Engineer: The target is a DUF86 domain-containing protein from Coriobacteriia, possibly just one domain of it. Its site is mostly helical, with a few loop residues.

Target sequence: MKTDIYRLERVSAIGHQLLSVVAQEGINQEAIMEDFKLQWMVATPLFDIGEQVNCLSDELIASYADQPWSSIAGLRHRLVHNYEGTNWRMIGAVIEQELPLFIARVDEILQELRSA

Starting antibody Fv: VH: QVQLQQSGAELMKPGASVKISCKATGYDFASDFMEWVKQRPGHGLEWIGEIAVLFGTTNYNEKFKGKATFTADTSSNTAYMQLSSLTSEDSAVYYCAREDQTYIASGIYWGQGTSVTVSS VL: DIKMTQSPSSMYASLGERVTITCKASQDISNYLSWFQQKPGKSPKTLIYRASNLLDGVPSRFSGSGSGQDYSLTISSLEYEDMGIYYCLQTRRHPETFGSGTKLEIK

Predicted complex (target, then binder):
């Protein structure tokens, strides 16, 4: 549990920083598909979030089974070192439609865990 | 080699529901969108919508909201489309298609089609 | 919705003839256009993606061109196996939309 809290704190920190960059740079599906610099900006944060989620305990995952933990962890396999092999339209959809909801829920989970 | 294998033809009664499957092989199923397309004689081709497989995120053509529902199962590499409240207007051939828009590999890869016939 | 106006709706052509089929979009689609061929009773087969890129395994007599709103598919020298219905598809904006098709017959 202490390790899980630390990892979720990293997910929250990285996630909020990424969402701030997305807003500041106007990153959306159309923009990310056309601009490799935007692709570079989002790749490492998304990979890092996936890595932290992959390391969460089975106990935490089971306690909050409503969240797409395996899908988030799966981002690691769908991000590549170069932009040619990655489906940037899919990554853009994740950033626009899934990531904000996930990070907000991570913040709620952290509040619950710190209150216990 | 990319292959999309769809479930077989369906003969259905009005008011029923049908679920069409599309099994993907030869690529990373979870990395892409799966598209669904309707073809009726005399009505051309219509995009029903898509699913971003990894998260199950869906985008529907407004015309088909409430008619079509998409799901995907990454453990079996299979996408599904359910059509509800069937009428004769739903009699068509339905295709799944993988749209690959990466720089390395591109194009639209089609399933073989699933014929749905709705009769009284 | 982006309307795709495809022409002609049908045509007859001779073996070896140069054939051109056009699609006009109601607004700029920035080369997010595909061409595909469908034979009777068969699923579609993609020929061209992103306006001008030939899909692997497609004969080099096929080519795509255009930009903005205006796109063309060209068959440099028609062969018997090229008979079928040709469609364009724009994938720039949802809903994705198809041209009405061009039936190509050999006389």
């Amino acid at each position: 549990m202490k390790t899980d809290i630390y990892r979720l704190e990293r997910v929250s920190a990285i996630g909020h920083q990424l969402l701030s960059v997305v807003a500041q740079e106007g990153i959306n599906q159309e923009a990310i598909m056309e601009d490799f610099k935007l692709q570079w900006m989002v790749a490492t944060p998304l990979f890092d979030i996936g890595e932290q989620v992959n390391c969460l305990s089975d106990e935490l995952i089971a306690s909050y089974a409503d969240q797409p933990w395996s899908s988030i962890a799966g981002l690691r396999h769908r991000l590549v070192h170069n932009y040619e092999g990655t489906n940037w339209r899919m990554i853009g959809a994740v950033i626009e439609q899934e990531l904000p909801l996930f990070i907000a829920r991570v913040d709620e989970i952290l509040q619950e865990l710190r209150s216990a | 080699q990319v292959q999309l294998q769809q479930s077989g033809a369906e003969l259905m009664k009005p008011g029923a529901s049908v679920k069409i499957s599309c099994k993907a092989t030869g690529y990373d199923f979870a990395s892409d969108f799966m598209e669904w397309v309707k073809q009726r004689p005399g009505h051309g081709l219509e995009w029903i919508g898509e699913i971003a497989v990894l998260f199950g995120t869906t985008n529907y053509n407004e015309k088909f909201k409430g008619k079509a529902t998409f799901t995907a199962d990454t453990s079996s590499n299979t996408a599904y489309m359910q059509l509800s409240s069937l009428t004769s207007e739903d009699s068509a051939v339905y295709y799944c298609a993988r749209e690959d828009q990466t720089y390395i590999a591109s194009g639209i890869y089609w399933g073989q089609g699933t014929s749905v016939t709705v009769s009284s | 919705d982006i309307k795709m106006t495809q022409s002609p709706s049908s045509m007859y052509a001779s073996l070896g003839e140069r054939v051109t089929i056009t699609c006009k979009a109601s607004q700029d689609i920035s080369n997010y256009l595909s061409w595909f061929q469908q034979k009777p009773g068969k699923s579609p087969k993609t020929l061209i993606y992103r306006a001008s890129n030939l899909l692997d395994g497609v004969p080099s007599r096929f080519s795509g061109s255009g930009s903005g709103q205006d796109y063309s598919l060209t068959i440099s020298s028609l062969e018997y196996e090229d008979m079928g219905i040709y469609y364009c598809l724009q994938t720039r904006r949802h809903p994705e939309t198809f041209g009405s098709g061009t039936k190509l017959e050999i006389k």

Analyst: Every structure and outcome here is computed, and none has been checked by experiment. Numbering is sequential along each chain. Antibody residues are marked VH or VL, and unmarked ones are the target's.

At the start, VH Leu54 and Phe55 in CDR-H2 cover a largely hydrophobic patch including Ile72, Leu75, Met90 and Val94. Salt bridges join VH Glu35 and Glu50 to Arg89, VH Asp28 to Arg78, and VL Arg92 to Glu30.

Engineer: What do VH Ala30Leu and Phe33Tyr, in CDR-H1, do?

Analyst: The pair comes out ahead in the prediction and becomes the reference. VH Leu30 rests against Arg78, which alanine only grazed, while VH Tyr33 keeps the ring contacts with Arg89 and Met90. Contacts with Gln97 and Glu84 are lost elsewhere. Leucine covering the arginine's aliphatic stem may help, but the changes can't be separated.

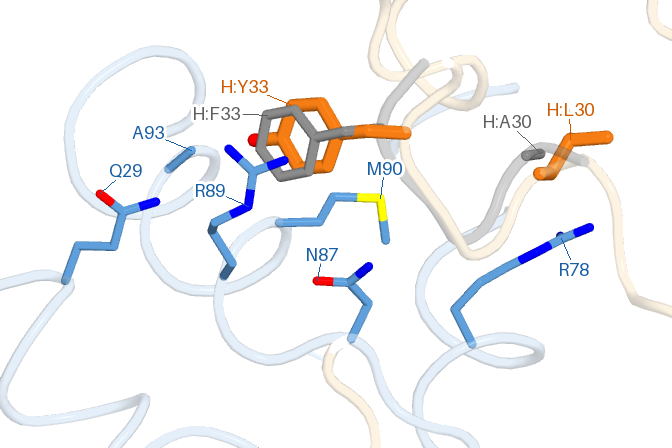
VH Ala30Leu and Phe33Tyr near Arg78, Arg89 and Met90, with old side chains gray, new ones orange and target residues blue. Here and below, any dashes link polar atoms that lie close in one sampled model; a bond that most other predictions lack is treated as absent in the text.

Engineer: And VH Leu30Asn, Glu50Met and Thr57Asn?

Analyst: That is a far poorer predicted binder, with no reliable placement on the target. The residues replaced touched Arg78, paired with Arg89 and hydrogen-bonded to Glu98, respectively. Methionine can't form a salt bridge, which makes it one suspect.

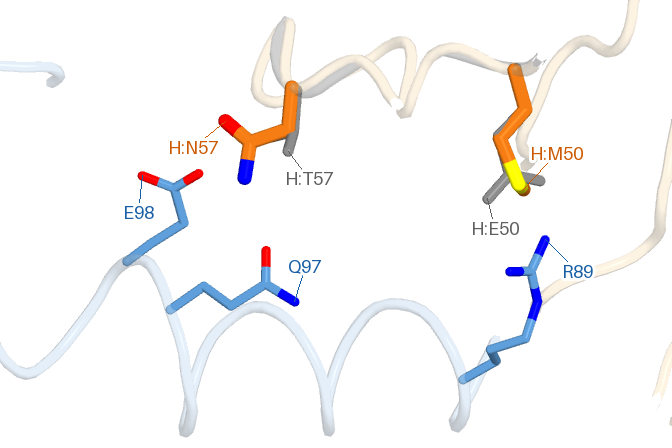
VH Thr57Asn and Glu50Met, overlaid on the earlier pose, near Arg89, Gln97 and Glu98.

Engineer: What about VH Leu54Phe alone?

Analyst: Predicted affinity decreases sharply, and the model can't settle on a binding mode. Leucine fits among Ser71, Leu75, Arg78 and Met90, its backbone hydrogen-bonded to Ser71. A rigid aromatic ring is probably too bulky there.

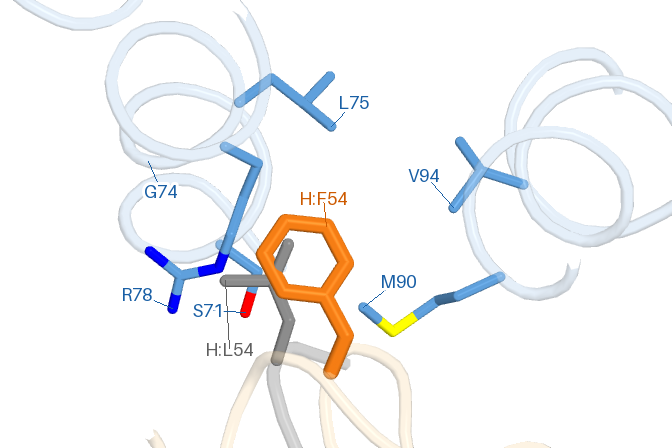
VH Leu54Phe near Ser71, Leu75, Arg78 and Met90.

Engineer: How does VH Ile104Lys, in CDR-H3, fare?

Analyst: The prediction is essentially unchanged, so the reference stays. Isoleucine lay against Glu84, while lysine finds no lasting partner despite its complementary charge. That contact seems dispensable.

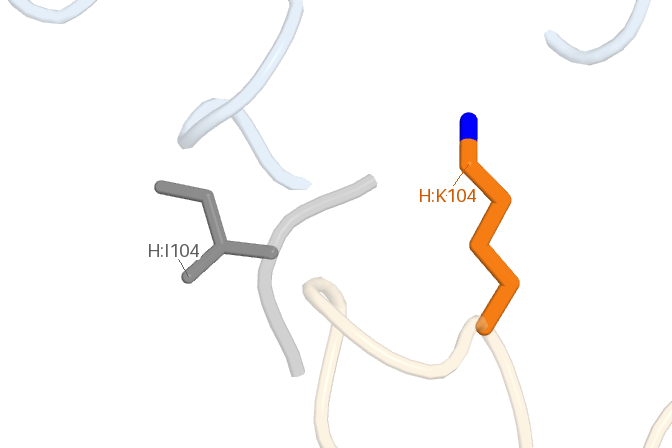
VH Ile104Lys, with the old binder overlaid on the new pose and no target residue close enough to draw.

Engineer: And VH Thr57Arg, in CDR-H2?

Analyst: Predicted affinity increases, making this the reference. Threonine hydrogen-bonded to Glu98. Arginine forms a salt bridge with it and lies along both Gln97 and Glu98, so reach and positive charge likely suit this spot.

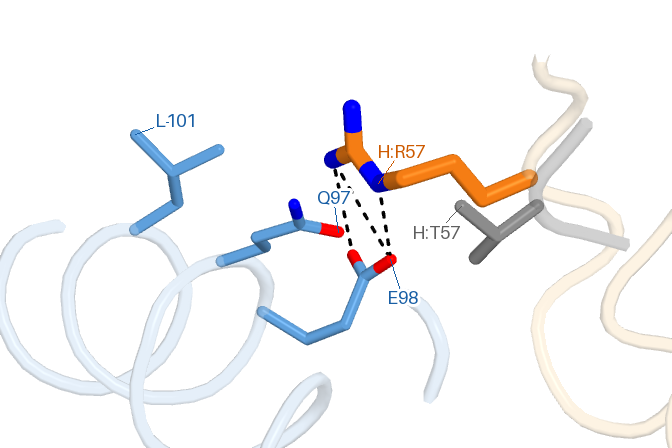
VH Thr57Arg near Gln97, Glu98 and Leu101.

Engineer: What happens with VH Glu50Arg and Ile104Leu?

Analyst: The design falls far behind in the prediction and has no dependable pose. VH Glu50 paired with Arg89, and an arginine there would presumably repel it. VH position 104 already tolerated losing its Glu84 contact, so I suspect the charge reversal.

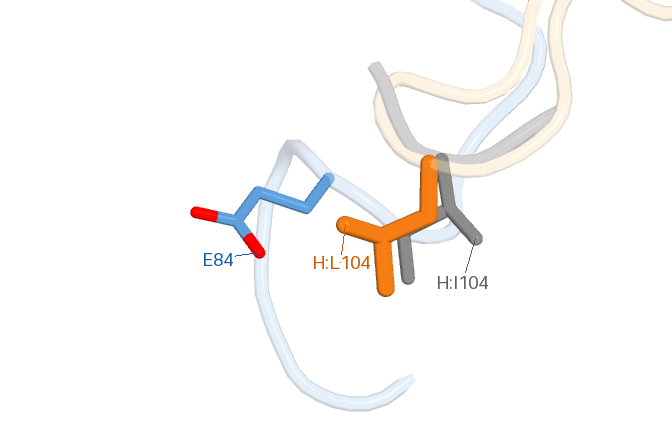
VH Ile104Leu near Glu84.

Engineer: What of VH Glu99Leu, Gln101Glu and Ile108Phe, all in CDR-H3?

Analyst: They give a better predicted binder, which takes over as the reference. Yet none of the new side chains holds onto the target, whereas VH Glu99 brushed Asn87 and VH Gln101 touched Arg89.

Their neighbours gain instead: VH Asp100 forms a salt bridge with Arg89, VH Thr102 trades Thr86 for Met33, and VH Tyr103 hydrogen-bonds to the Gly85 backbone. VH Ile104 leaves Glu84, and VL Tyr32 leaves Met33. The loop may be settling differently, though no single change can take the credit.

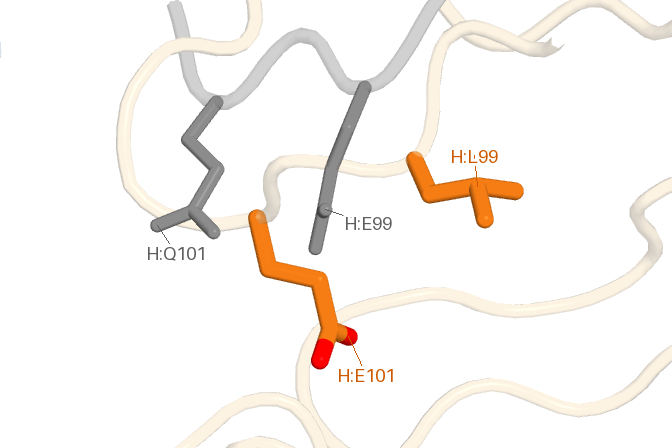
VH Gln101Glu and Glu99Leu, with the old binder overlaid on the new pose and no target residue near enough to show.

Engineer: Where do VH Leu30Asp, Asp32Asn and Tyr103Arg land?

Analyst: Behind the reference in the prediction. VH Asp30 gains a salt bridge with Arg78, and VH Asn32 keeps the hydrogen bond to Asn87. VH Arg103 turns to Gln39 and Glu84, abandoning tyrosine's hold on Gly85, Thr86 and Asn87. Contacts with Leu75 and Met33 also go. The new polar pairings apparently don't repay those losses.

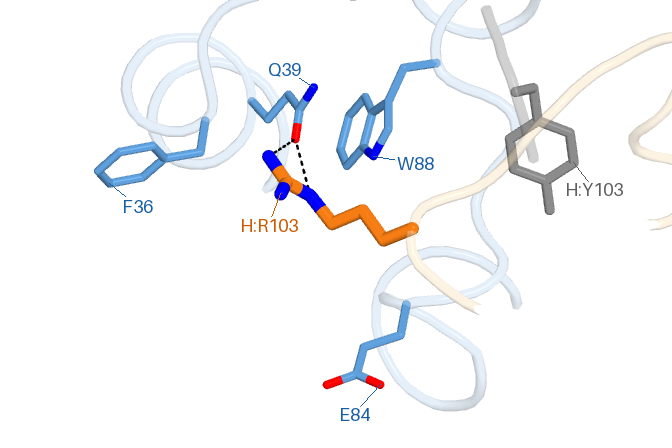
VH Tyr103Arg, with the old binder overlaid on the new pose, near Phe36, Gln39, Glu84 and Trp88.

Engineer: How about VH Tyr33Phe and Leu54Ala?

Analyst: By the model, that is much less likely to bind. VH Phe33 still meets Arg89 and Met90. VH Ala54 retains the backbone bond to Ser71 but loses the side-chain contacts with Ser71, Leu75 and Met90. The unfilled space is the likelier cause, since the starting design also had VH Phe33.

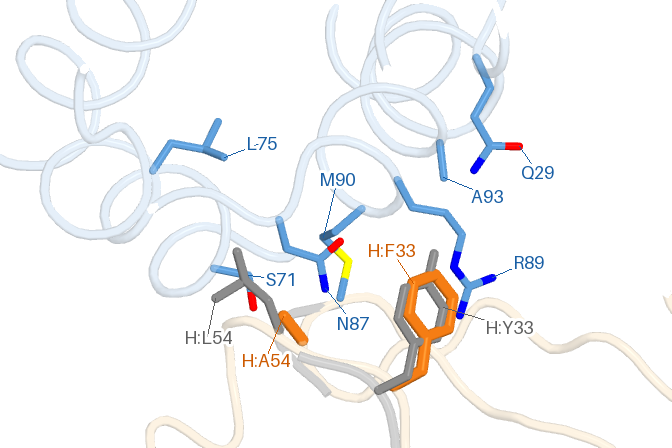
VH Tyr33Phe and Leu54Ala near Ser71, Leu75, Arg89 and Met90.

Engineer: And VH Phe55Ile with Thr102Ile?

Analyst: Predicted affinity decreases steeply. VH Ile55 keeps Val94 and Glu98 and adds Ala93, but misses Pro68, Ser71, Ile72 and Leu75, which the ring covered. VH Ile102 still touches Met33, though VH Tyr103 loses its bond to Gly85. The broad patch probably needs an aromatic face.

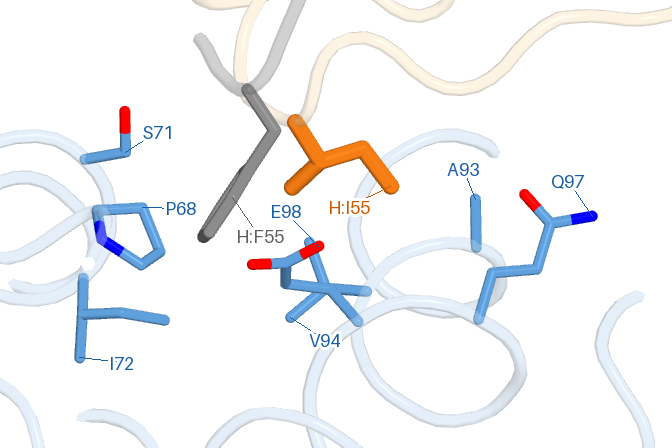
VH Phe55Ile near Pro68, Ser71, Ile72, Val94 and Glu98.

Engineer: What do VH Tyr33Trp, VH Arg57His and VL Arg92Lys bring?

Analyst: A poorer predicted binder. VH Trp33 adds a contact with Ala93, and VH His57 hydrogen-bonds to Gln97 and Glu98 but lacks arginine's salt bridge. VL Lys92, in CDR-L3, drops the pairing with Glu30 despite keeping the charge. Losing those salt bridges may outweigh the added surface.

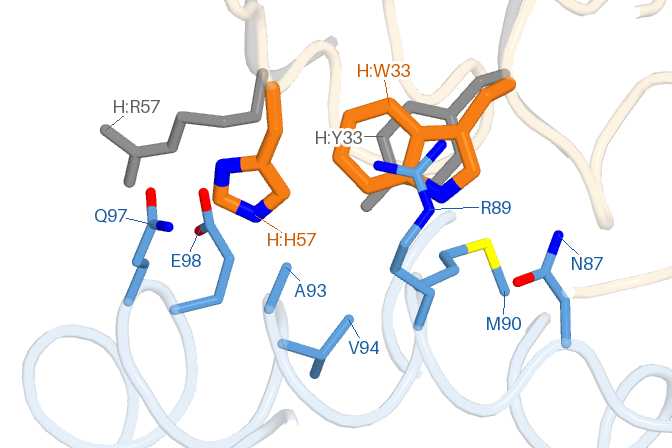
VH Tyr33Trp and Arg57His near Arg89, Ala93, Gln97 and Glu98.

Engineer: And VH Thr102Trp with VL His94Trp?

Analyst: This comes out behind in the prediction. VH Trp102 keeps Met33 and reaches Arg89, while VL Trp94 merely skims Arg89, as histidine did. Meanwhile VH Asp32 loses Asn87 and VH Leu54 loses Leu75, so the bulk may be disturbing the fit.

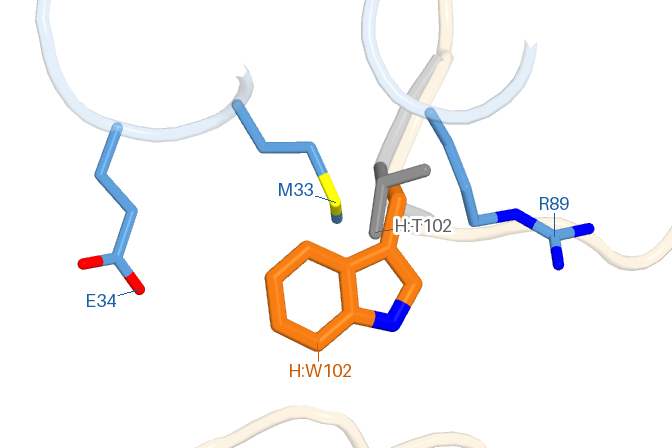
VH Thr102Trp near Met33, Glu34 and Arg89.

Engineer: What about VH Ser31Pro, Leu54Phe and Thr102Ile?

Analyst: The model finds that far less likely to bind and offers no trustworthy pose. VH Leu54Phe did the same alone, so it may be enough. Proline could also distort the backbone where VH Ser31 bonded to Asn87. The effect of VH Ile102, beside Met33, is masked.

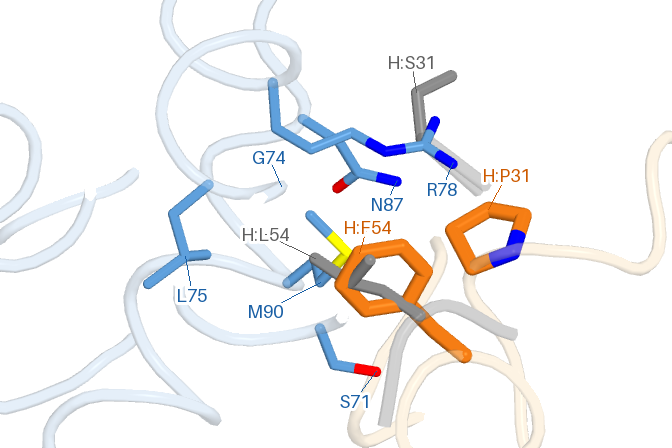
VH Leu54Phe and Ser31Pro near Ser71, Leu75, Arg78 and Asn87.

Engineer: How do VH Leu30Ile, Ser31Ala and Asp100Ser compare?

Analyst: Predicted affinity decreases. VH Ile30 still meets Arg78, and VH Ala31 preserves the backbone bond to Asn87, but VH Ser100 gives up the Arg89 salt bridge. The antibody shifts, with VH Leu99 and Glu101 reaching Arg89 as CDR-H3 releases Met33 and Gly85. This suggests the aspartate helps anchor the loop.

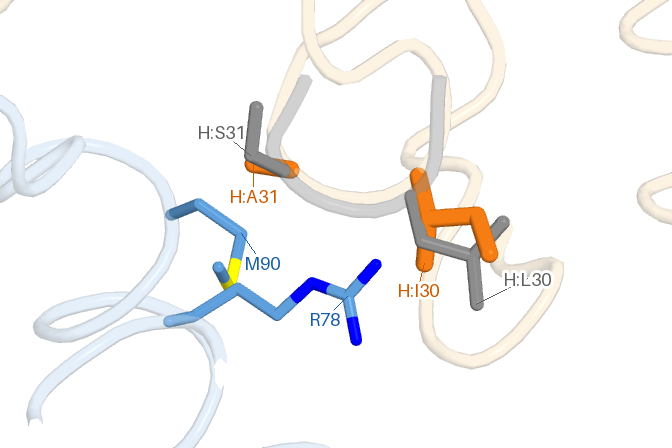
VH Ser31Ala and Leu30Ile near Arg78 and Met90.

Engineer: And VH Tyr33Asn, VH Glu35Val and VL Arg92Tyr?

Analyst: They leave the design far behind in the prediction. VH Asn33 loses Met90 and hardly reaches Arg89. VH Val35 and VL Tyr92, both uncharged, forfeit the salt bridges to Arg89 and Glu30. Any of these losses could contribute.

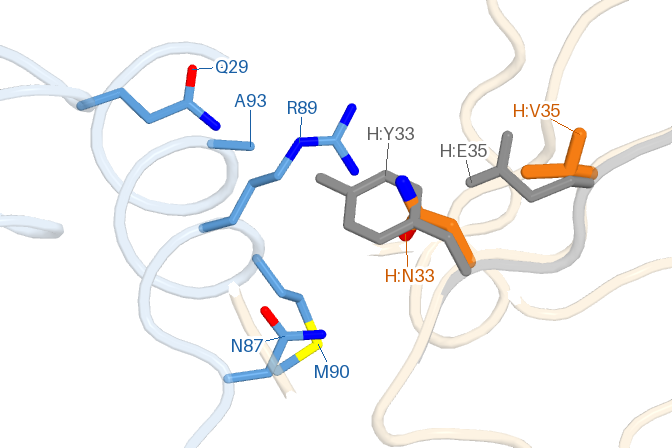
VH Tyr33Asn and Glu35Val near Asn87, Arg89 and Met90.

Engineer: What does VH Arg57Tyr do?

Analyst: It makes a poorer predicted binder. Tyrosine touches Ala93 and hydrogen-bonds to Gln97, but the Glu98 salt bridge disappears. VH Leu54 also slips off Leu75, and VH Phe55 off Pro68. As this change stands alone, it supports a preference for positive charge here.

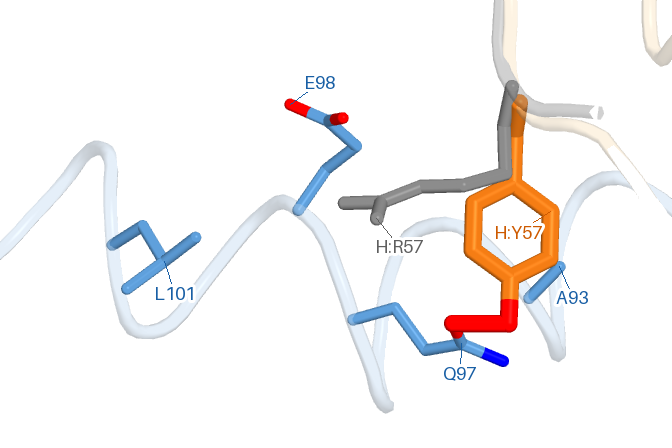
VH Arg57Tyr near Ala93, Gln97, Glu98 and Leu101.

Engineer: Which design is best overall?

Analyst: The reference from round seven, carrying VH Ala30Leu, Phe33Tyr, Thr57Arg, Glu99Leu, Gln101Glu and Ile108Phe. It is a far better predicted binder than the start, with a confidently modelled interface.

Final sequences: VH: QVQLQQSGAELMKPGASVKISCKATGYDFLSDYMEWVKQRPGHGLEWIGEIAVLFGRTNYNEKFKGKATFTADTSSNTAYMQLSSLTSEDSAVYYCARLDETYIASGFYWGQGTSVTVSS VL: DIKMTQSPSSMYASLGERVTITCKASQDISNYLSWFQQKPGKSPKTLIYRASNLLDGVPSRFSGSGSGQDYSLTISSLEYEDMGIYYCLQTRRHPETFGSGTKLEIK

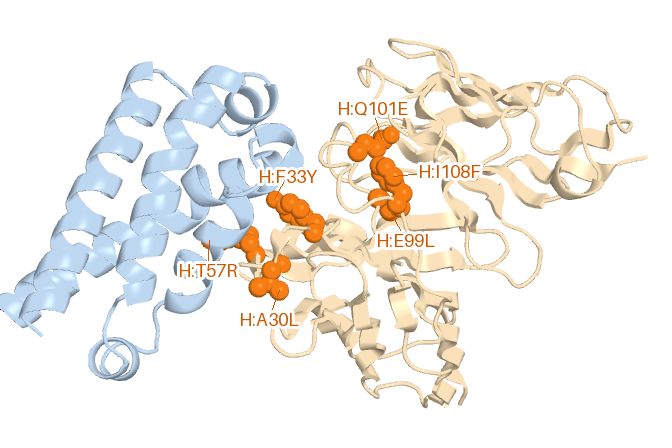
The whole final complex, with the target pale blue, the binder pale orange and side chains that differ from the start as orange spheres.

Engineer: So what does this target want?

Analyst: The predictions favor a closely fitted hydrophobic centre, with leucine at VH 54 against Leu75 and Met90 and phenylalanine at VH 55 spanning Pro68 to Val94. Around it they favor arginine at VH 57 for Glu98. Evidence from combined changes also points to acidic residues at VH 35, 50 and 100 around Arg89, a ring at VH 33, leucine at VH 30 against Arg78, tyrosine at VH 103 along the Gly85 loop, and arginine at VL 92 for Glu30.

They argue against enlarging or shrinking VH Leu54, removing the ring at VH 55, putting positive charge opposite Arg89, and trading established salt bridges for extra bulk.